Designing a minibinder against an Armillaria protein

The target is a fungal N-terminal domain-containing protein from Armillaria, and the sequence used here may be just one domain of it.

Target sequence: MSMDSSLTLSKHSKSTSVAVFMSVVLQSVGAGMAQYIAVYTFLFYVLFIHPHVSPFMVLRRLQDTIDETTVLFNENRTLLVTVEQTLRELRAGTYMLTAGHLNAYRRVSITDVRSWKAYASKVKDTWKKAHEYRRRITDVKTKIEVKLLEDAEVNEQAVLRQLVHTNNMV

The site is a mostly helical surface rich in aliphatic and aromatic side chains, with a histidine-bearing loop and several basic residues alongside. The binder is a helical miniprotein of 73 residues.

Starting binder sequence: NDDYSDYSPETRLEFKEPAVTLGIAAMTEVGKAKGPAAAAKAAEVSKELLEKVETASIDELIDLVLDYLAEQQ

Co-folded model of the target and the binder:
């Protein structure tokens, strides 16, 4: 059985202190505890520390992006009527994800394994939906930016036509 | 695109390695505890993670770990 030597932390992560720390910790605990410590450490890192995976950070960034895009929309409302429904859907969906995640987080008990399993399932669902919403808000932001550039081009062409017309009257 | 796209390939790898390292450790220990079939699957998923670490997004890599852990629990 070569699971622990060829797939362990030490060979593929020897440049990170995380791998060394985890290896030392797992060697010092009994075999029955190792799985819980390893899973718990992974979940804690992903949930609270990783800036791009933590549901707290992902949902906050999603909300910030929606807020920024809404400002762009409100500044250019007459050009972007079709975008408003999508922005409202994404904002409502993000509020729902945030509330659902906080509700699941509140139910976690450090001594109740079932609460941990339930929370992990909710985090995975929240993360997948937040990723979908992030794609959609990025598309909306791009549509707004492209539309603003197109309108600026049309305006410049109209000014050029007036200049040519005025010059030809002389 | 996600906020991750503004980072260099080396910086994106630095974000991925700790999560992948801890994920492999978690899957390995669950596999040892659950038996030979679980251990073989942990090895298979761990190999996939290492093959994809430079090209896949961190969310895809984490999803592989979470799927394995959910299947075993």
């Amino acid at each position: 059985m070569s699971m622990d030597s060829s797939l362990t932390l030490s060979k593929h992560s020897k440049s990170t202190s995380v791998a060394v720390f985890m290896s030392v910790v797992l060697q010092s605990v009994g075999a029955g505890m190792a799985q819980y410590i390893a899973v718990y450490t992974f979940l804690f890192y992903v949930l609270f520390i990783h800036p791009h995976v933590s549901p707290f950070m992902v949902l906050r960034r999603l909300q910030d992006t929606i807020d920024e895009t809404t400002v762009l929309f409100n500044e250019n409302r007459t050009l972007l009527v079709t975008v408003e429904q999508t922005l409202r859907e994404l904002r409502a969906g993000t509020y729902m994800l945030t509330a659902g995640h906080l509700n699941a987080y509140r139910r976690v008990s450090i001594t109740d394994v079932r609460s941990w399993k339930a929370y992990a399932s909710k985090v995975k669902d929240t993360w997948k939906k937040a990723h979908e919403y992030r794609r959609r808000i990025t598309d909306v932001k791009t549509k707004i930016e492209v539309k603003l550039l197109e309108d600026a081009e049309v305006n410049e062409q109209a000014v050029l036509r007036q200049l040519v017309h005025t010059n030809n009257m002389v | 695109n996600d906020d991750y796209s503004d980072y260099s390939p080396e910086t994106r790898l630095e974000f991925k390695e700790p999560a992948v390292t801890l994920g492999i450790a978690a899957m390995t220990e669950v596999g040892k505890a659950k038996g030979p079939a679980a251990a073989a699957k942990a090895a298979e998923v761990s190999k996939e993670l290492l093959e994809k670490v430079e090209t896949a997004s961190i969310d895809e890599l984490i999803d592989l770990v979470l799927d394995y852990l959910a299947e075993q629990q």

At the outset, the binder's first helix lies along target residues that include Met22, Ala38, Phe42 and Tyr45, while its third helix meets target Val39, Phe42, Val53 and Trp127. All structures and binding outcomes here are computer predictions, not measurements. Mutations always refer to the binder, and each variant is made from and compared with the incumbent, the best design up to that point.

1. The first variant combines p.Ala19Val and p.Val30Thr, both in the first helix. Binder Ala19 rests against target Tyr45, and Val30 only grazes target Gln35 and Val39. The pair is expected to enhance affinity, and both mutations pass into the new incumbent. Val19 keeps the Tyr45 contact and also reaches target Val46, while Thr30 settles against Gln35. Valine may fill a nonpolar gap, and threonine may suit a polar neighbor, but their contributions cannot be separated.

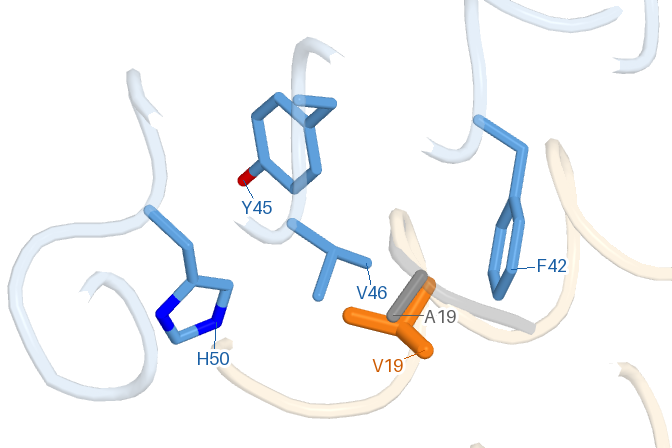
The p.Ala19Val mutation beside target Phe42, Tyr45, Val46 and His50, with the old binder overlaid on the new pose, the old side chain gray, the new one orange and target residues blue. Only one of the repeated predictions is pictured each time, with dashes for its possible hydrogen bonds; the text counts only contacts that most of the models share.

2. In p.Tyr7Glu, an acid replaces a ring in the binder's N-terminal loop that leans on target His52. Predicted affinity is about the same, so the incumbent stays. Glu7 finds no lasting partner on the target, which suggests that the tyrosine's contact is worth little, as can happen in a mobile loop.

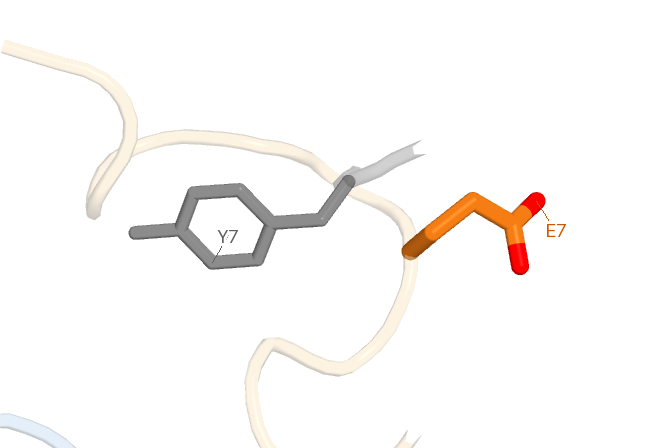
The p.Tyr7Glu mutation, with the old binder overlaid on the new pose and no target residue near enough to draw.

3. This variant pairs p.Glu29Tyr in the first helix with p.Ile62Met in the third. Binder Glu29 fits against target Leu26, Ala34, Gln35 and Ala38, and Ile62 against target Val46 and Val53. The variant is predicted to bind far worse and is dropped. No reliable bound arrangement emerges, so there are no new contacts to read. A tyrosine ring may be too bulky beside the target helix, or flexible methionine may fit the valines less well than branched isoleucine; either mutation, or both, could be responsible.

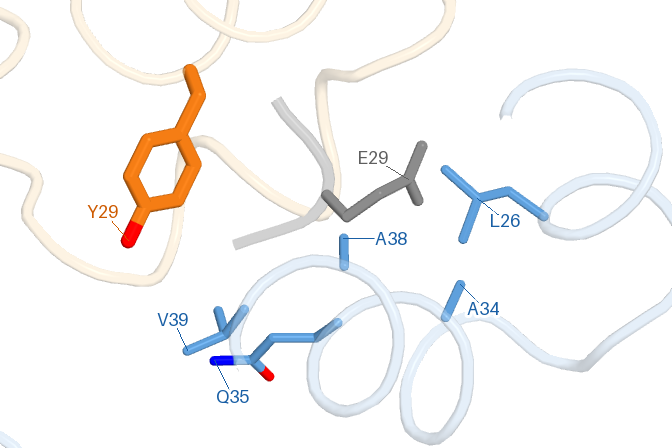
The p.Glu29Tyr mutation superimposed on the earlier pose, near target Leu26, Ala34, Gln35, Ala38 and Val39.

4. Here p.Asp2Phe comes with p.Val19Leu. Asp2, in the binder's loop, touches target His131 and forms a salt bridge with Arg135, while binder Val19 contacts target Tyr45 and Val46. The modelled interaction is essentially unchanged, and neither mutation is kept. Phe2 lies on target Trp127, Leu19 trades target Val46 for Phe42, and binder Asp6 gains a salt bridge to target Arg134. These look like exchanges of similar value, although a gain at one position could hide a loss at the other.

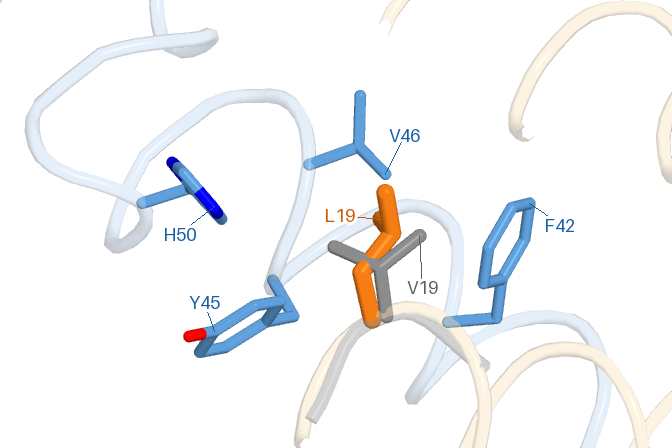
The p.Val19Leu mutation among target Phe42, Tyr45, Val46 and His50.

5. The mutation p.Asp59Phe replaces a third-helix aspartate that sits against target Trp127. It is computed to be favorable and joins the incumbent. Phe59 retains Trp127 and adds target Val53 and Lys124, and binder Leu66 comes into contact with target Phe42 and Lys117. An indole ring, a valine and the hydrocarbon stem of a lysine make a largely nonpolar setting. That probably suits a phenyl ring better than a carboxylate, which is costly to remove from water.

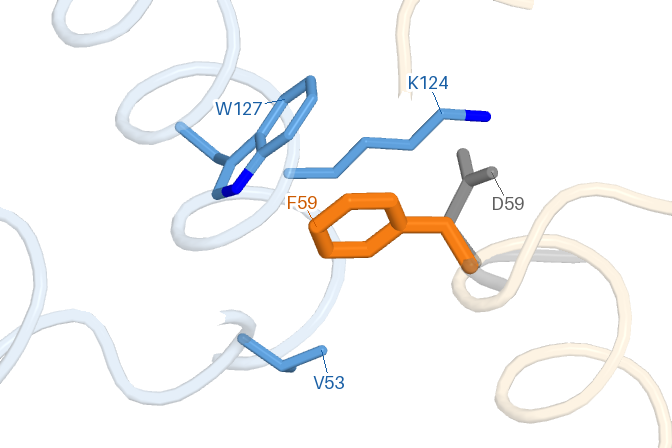
The p.Asp59Phe mutation with target Val53, Lys124 and Trp127.

6. With p.Leu22Met, the change falls in the middle of the first helix, where leucine nestles among target Val18, Met22, Thr41, Phe42 and Tyr45. The variant is predicted to bind about as well as the incumbent, which keeps its leucine. The methionine loses target Met22 but holds the other contacts. The two side chains are similar in volume and both nonpolar, which likely explains the tolerance.

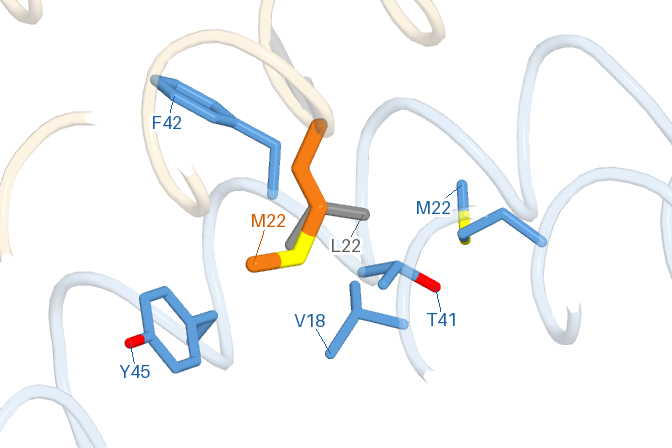
The p.Leu22Met mutation among target Val18, Met22, Thr41, Phe42 and Tyr45.

7. Earlier in the same helix, p.Phe15Leu alters a residue that lies against target His50 and His52 and makes a backbone hydrogen bond to His50. The change is computed to be neutral and is not adopted. Leu15 preserves all these contacts, and binder Asp6 picks up a salt bridge to target Arg134. A backbone hydrogen bond needs no particular side chain, and leucine apparently covers the histidines adequately.

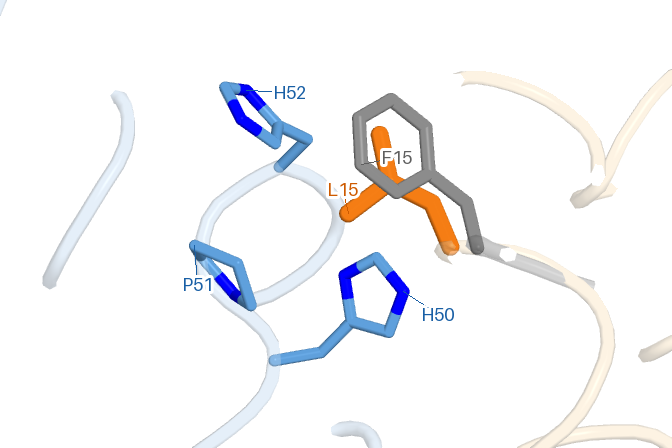
The p.Phe15Leu mutation next to target His50, Pro51 and His52.

8. The mutation p.Ile58Val trims a carbon from a third-helix residue touching target His50 and Val53. Predicted affinity hardly moves, and Ile58 stays. Val58 reaches only Val53. Elsewhere, binder Ile62 gains target Phe42 as binder Leu66 loses it, and binder Tyr4 leaves target His52. The extra reach of isoleucine seems dispensable, or is offset by this repacking.

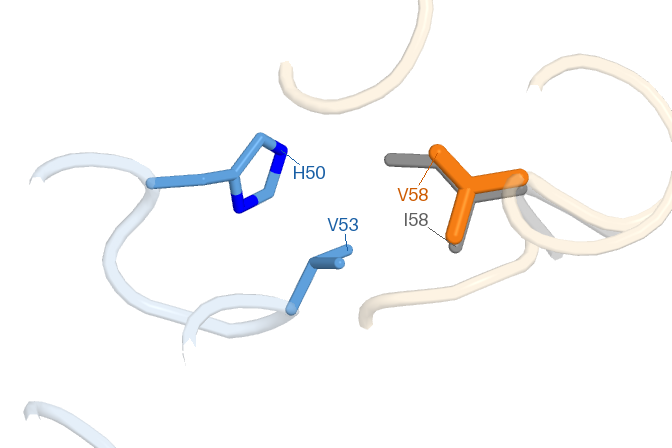
The p.Ile58Val mutation beside target His50 and Val53.

9. In p.Ala25Asp, the residue replaced is a first-helix alanine that just brushes target Met22, Leu26 and Ala38. The modelled interaction gets far weaker, and the variant is set aside. It cannot be placed on the target with confidence. The likely cause is a charged group forced into a tight, nonpolar space with nothing to pair with. A residue that makes little contact is therefore not necessarily free to change.

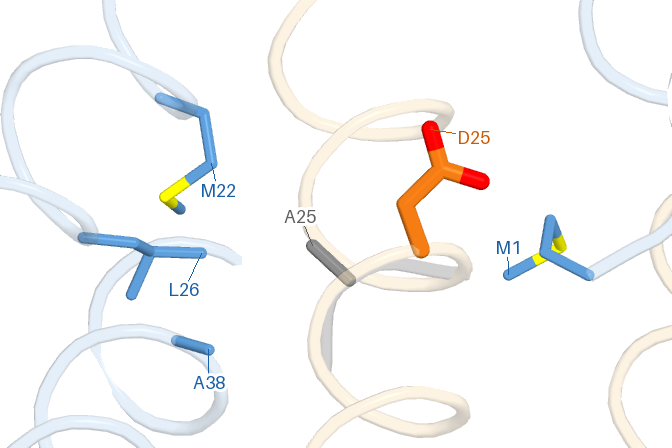
The p.Ala25Asp mutation superimposed on the earlier pose, near target Met1, Met22, Leu26 and Ala38.

10. The mutation p.Glu29Lys reverses the charge of the binder residue facing target Leu26, Ala34, Gln35 and Ala38. It is expected to reduce affinity sharply, so Glu29 remains. No dependable complex is predicted, and because the glutamate has no salt bridge to the target, its contacts do not readily explain the loss. Lysine and tyrosine are both longer and both lack the negative charge, so fit or electrostatics may matter. Changing this position alone can evidently do great harm, though that does not clear p.Ile62Met in variant 3.

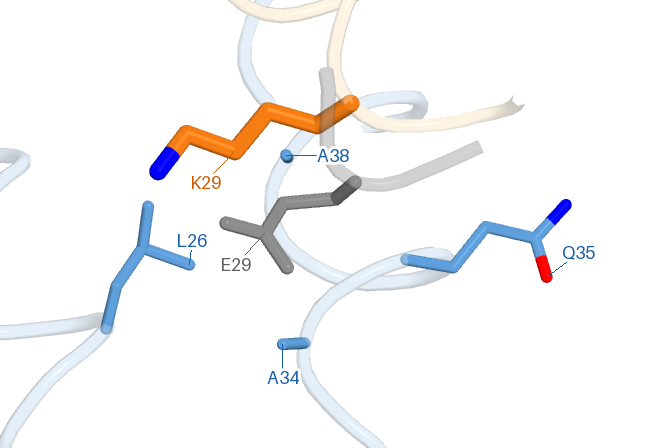
The p.Glu29Lys mutation superimposed on the earlier pose, near target Leu26, Ala34, Gln35 and Ala38.

11. With p.Ala26Phe, a ring replaces a first-helix methyl group that meets target Ala38 and Val39. Predicted affinity is lower, and the incumbent stands. Phe26 touches target Met22, Leu26, Ala38, Thr41 and Phe42, but the binder shifts. Its Leu22 loses target Thr41 and Phe42, its Thr21 slides from target Ala19 to Ser15, and its Tyr4 and Val19 pick up target His131 and Phe42, respectively. The ring probably acts as a wedge, gaining its own contacts at the expense of the fit between helices.

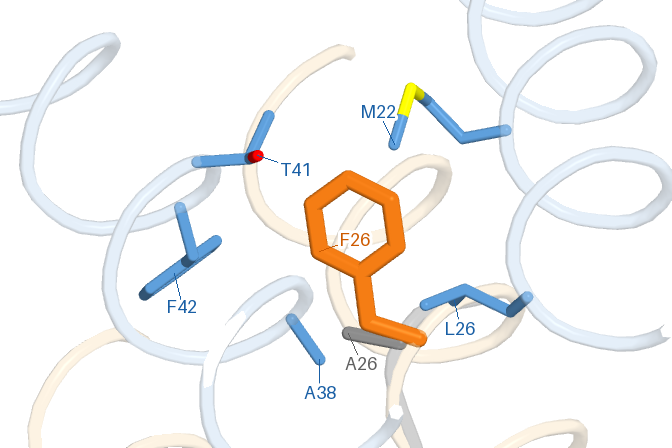
The p.Ala26Phe mutation with target Met22, Leu26, Ala38, Thr41 and Phe42, the old binder overlaid on the new pose.

12. The mutation p.Tyr7His returns to the binder's loop, where the tyrosine now only skims target His52. No appreciable change in affinity is expected, and the mutation is left behind. His7 makes no persistent target contact, while binder Phe15 gains target Pro51 and binder Tyr4 loses target His52. Together with the glutamate result, this suggests that position 7 contributes little.

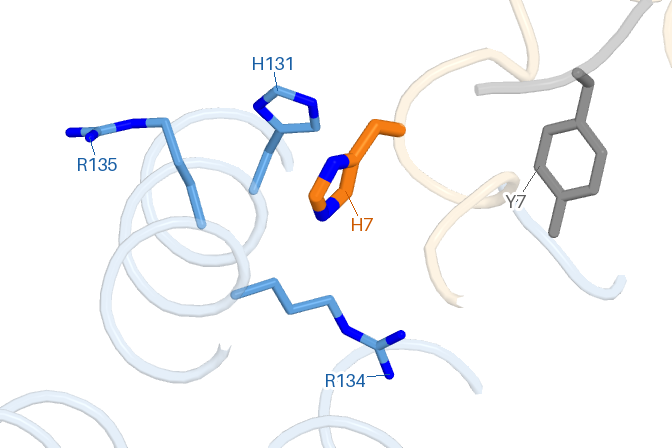
The p.Tyr7His mutation with target His131, Arg134 and Arg135, the old binder overlaid on the new pose.

13. In p.Glu17Asn, a shorter, neutral side chain replaces a first-helix glutamate lying against target Leu9, His12 and Ser13. This is computed to be strongly unfavorable and is not carried forward. The variant has no trustworthy binding pose. Asparagine may fall short of these target residues, and as a poor helix former it may also unsettle the binder's helix. Loss of the charge is another possible cause.

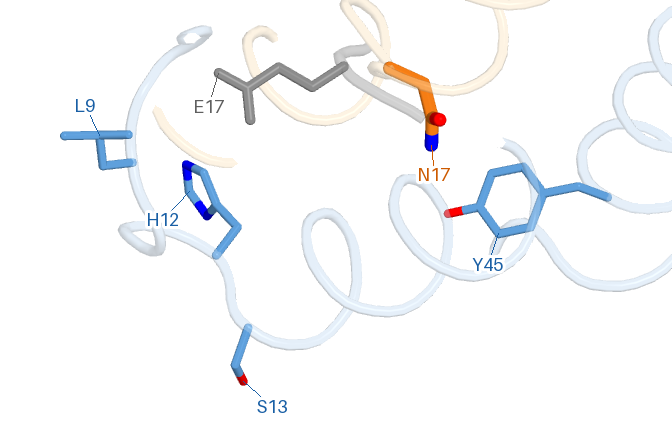
The p.Glu17Asn mutation near target Leu9, His12, Ser13 and Tyr45.

14. This variant joins p.Glu54Ser in the second helix with p.Gln73Phe at the C-terminus. Binder Glu54 has no regular contact with the target, whereas Gln73 hydrogen-bonds to the backbone of target Thr111, Val113 and Arg114 and touches Asp112 and Val113. Predicted affinity is much lower, and both mutations are discarded. The binder's placement becomes uncertain. A phenyl ring cannot make the glutamine's hydrogen bonds, but serine could also weaken the binder's helix, so the blame cannot be assigned.

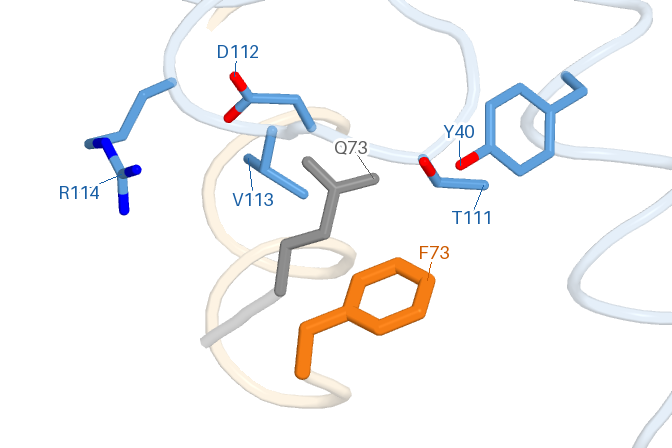
The p.Gln73Phe mutation near target Tyr40, Thr111, Asp112, Val113 and Arg114.

15. The mutation p.Leu69Trp enlarges a third-helix residue that touches target Val39. The modelled interaction gets far stronger, and this variant becomes the incumbent. Trp69 keeps Val39 and extends to target Leu43, Val113 and Trp116, while binder Asp6 forms a salt bridge with target Arg134. Binder Leu22 gives up target Thr41, and Leu66 gives up target Phe42 and Lys117. The broad indole appears to cover a hydrophobic patch beyond leucine's reach, more than repaying those losses.

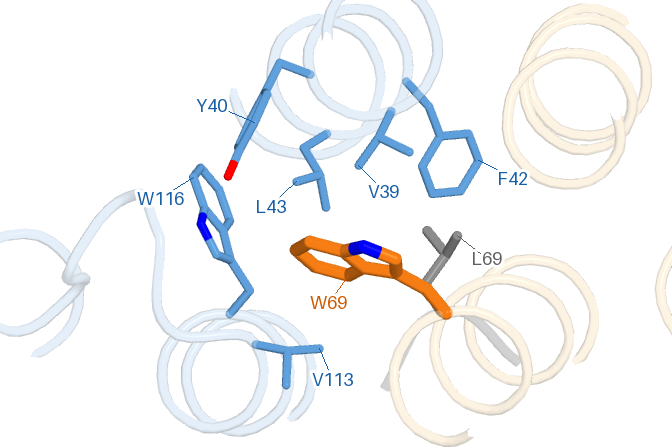
The p.Leu69Trp mutation among target Val39, Tyr40, Phe42, Leu43, Val113 and Trp116.

The best design overall is variant 15, which carries p.Ala19Val, p.Val30Thr, p.Asp59Phe and p.Leu69Trp. It is predicted to bind far better than the starting design, and its interface is modelled with confidence.

Final binder sequence: NDDYSDYSPETRLEFKEPVVTLGIAAMTETGKAKGPAAAAKAAEVSKELLEKVETASIFELIDLVLDYWAEQQ

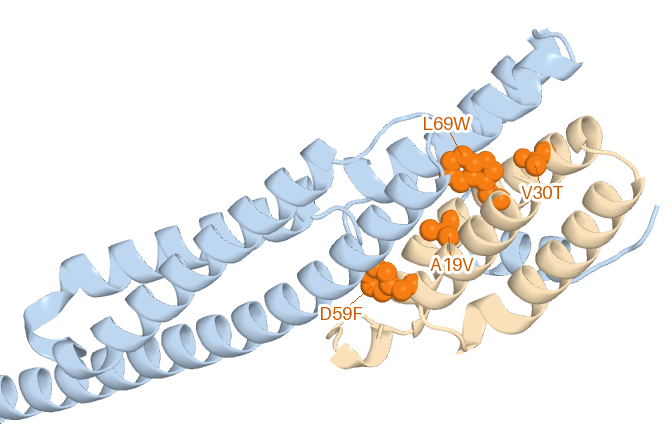
The whole final complex, with the target pale blue, the binder pale orange and side chains that differ from the start as orange spheres.

For this target, the predictions favor large aromatic side chains at two places on the binder's third helix: tryptophan at 69, against target Val39, Leu43, Val113 and Trp116, and phenylalanine at 59, against target Val53, Val123, Lys124 and Trp127. Medium-sized nonpolar residues at binder positions 19, 22, 58, 62 and 65 cover the surface around target Phe42, Tyr45, Val46 and Val53, with Val19 and Thr30 supported only as a pair. Conservative hydrophobic swaps at binder positions 15, 22 and 58 make little predicted difference, as do the changes tried at 7.

The predictions also favor keeping alanine at binder positions 25 and 26, where the helices approach closely, and glutamate at 17 and 29. Gln73 is probably worth keeping too, though it is never changed alone. They argue against an acid at 25, a bulky ring at 26, asparagine at 17 and a reversed charge at 29. Added bulk is favored where it reaches nonpolar target surface without pushing the first helix out of place.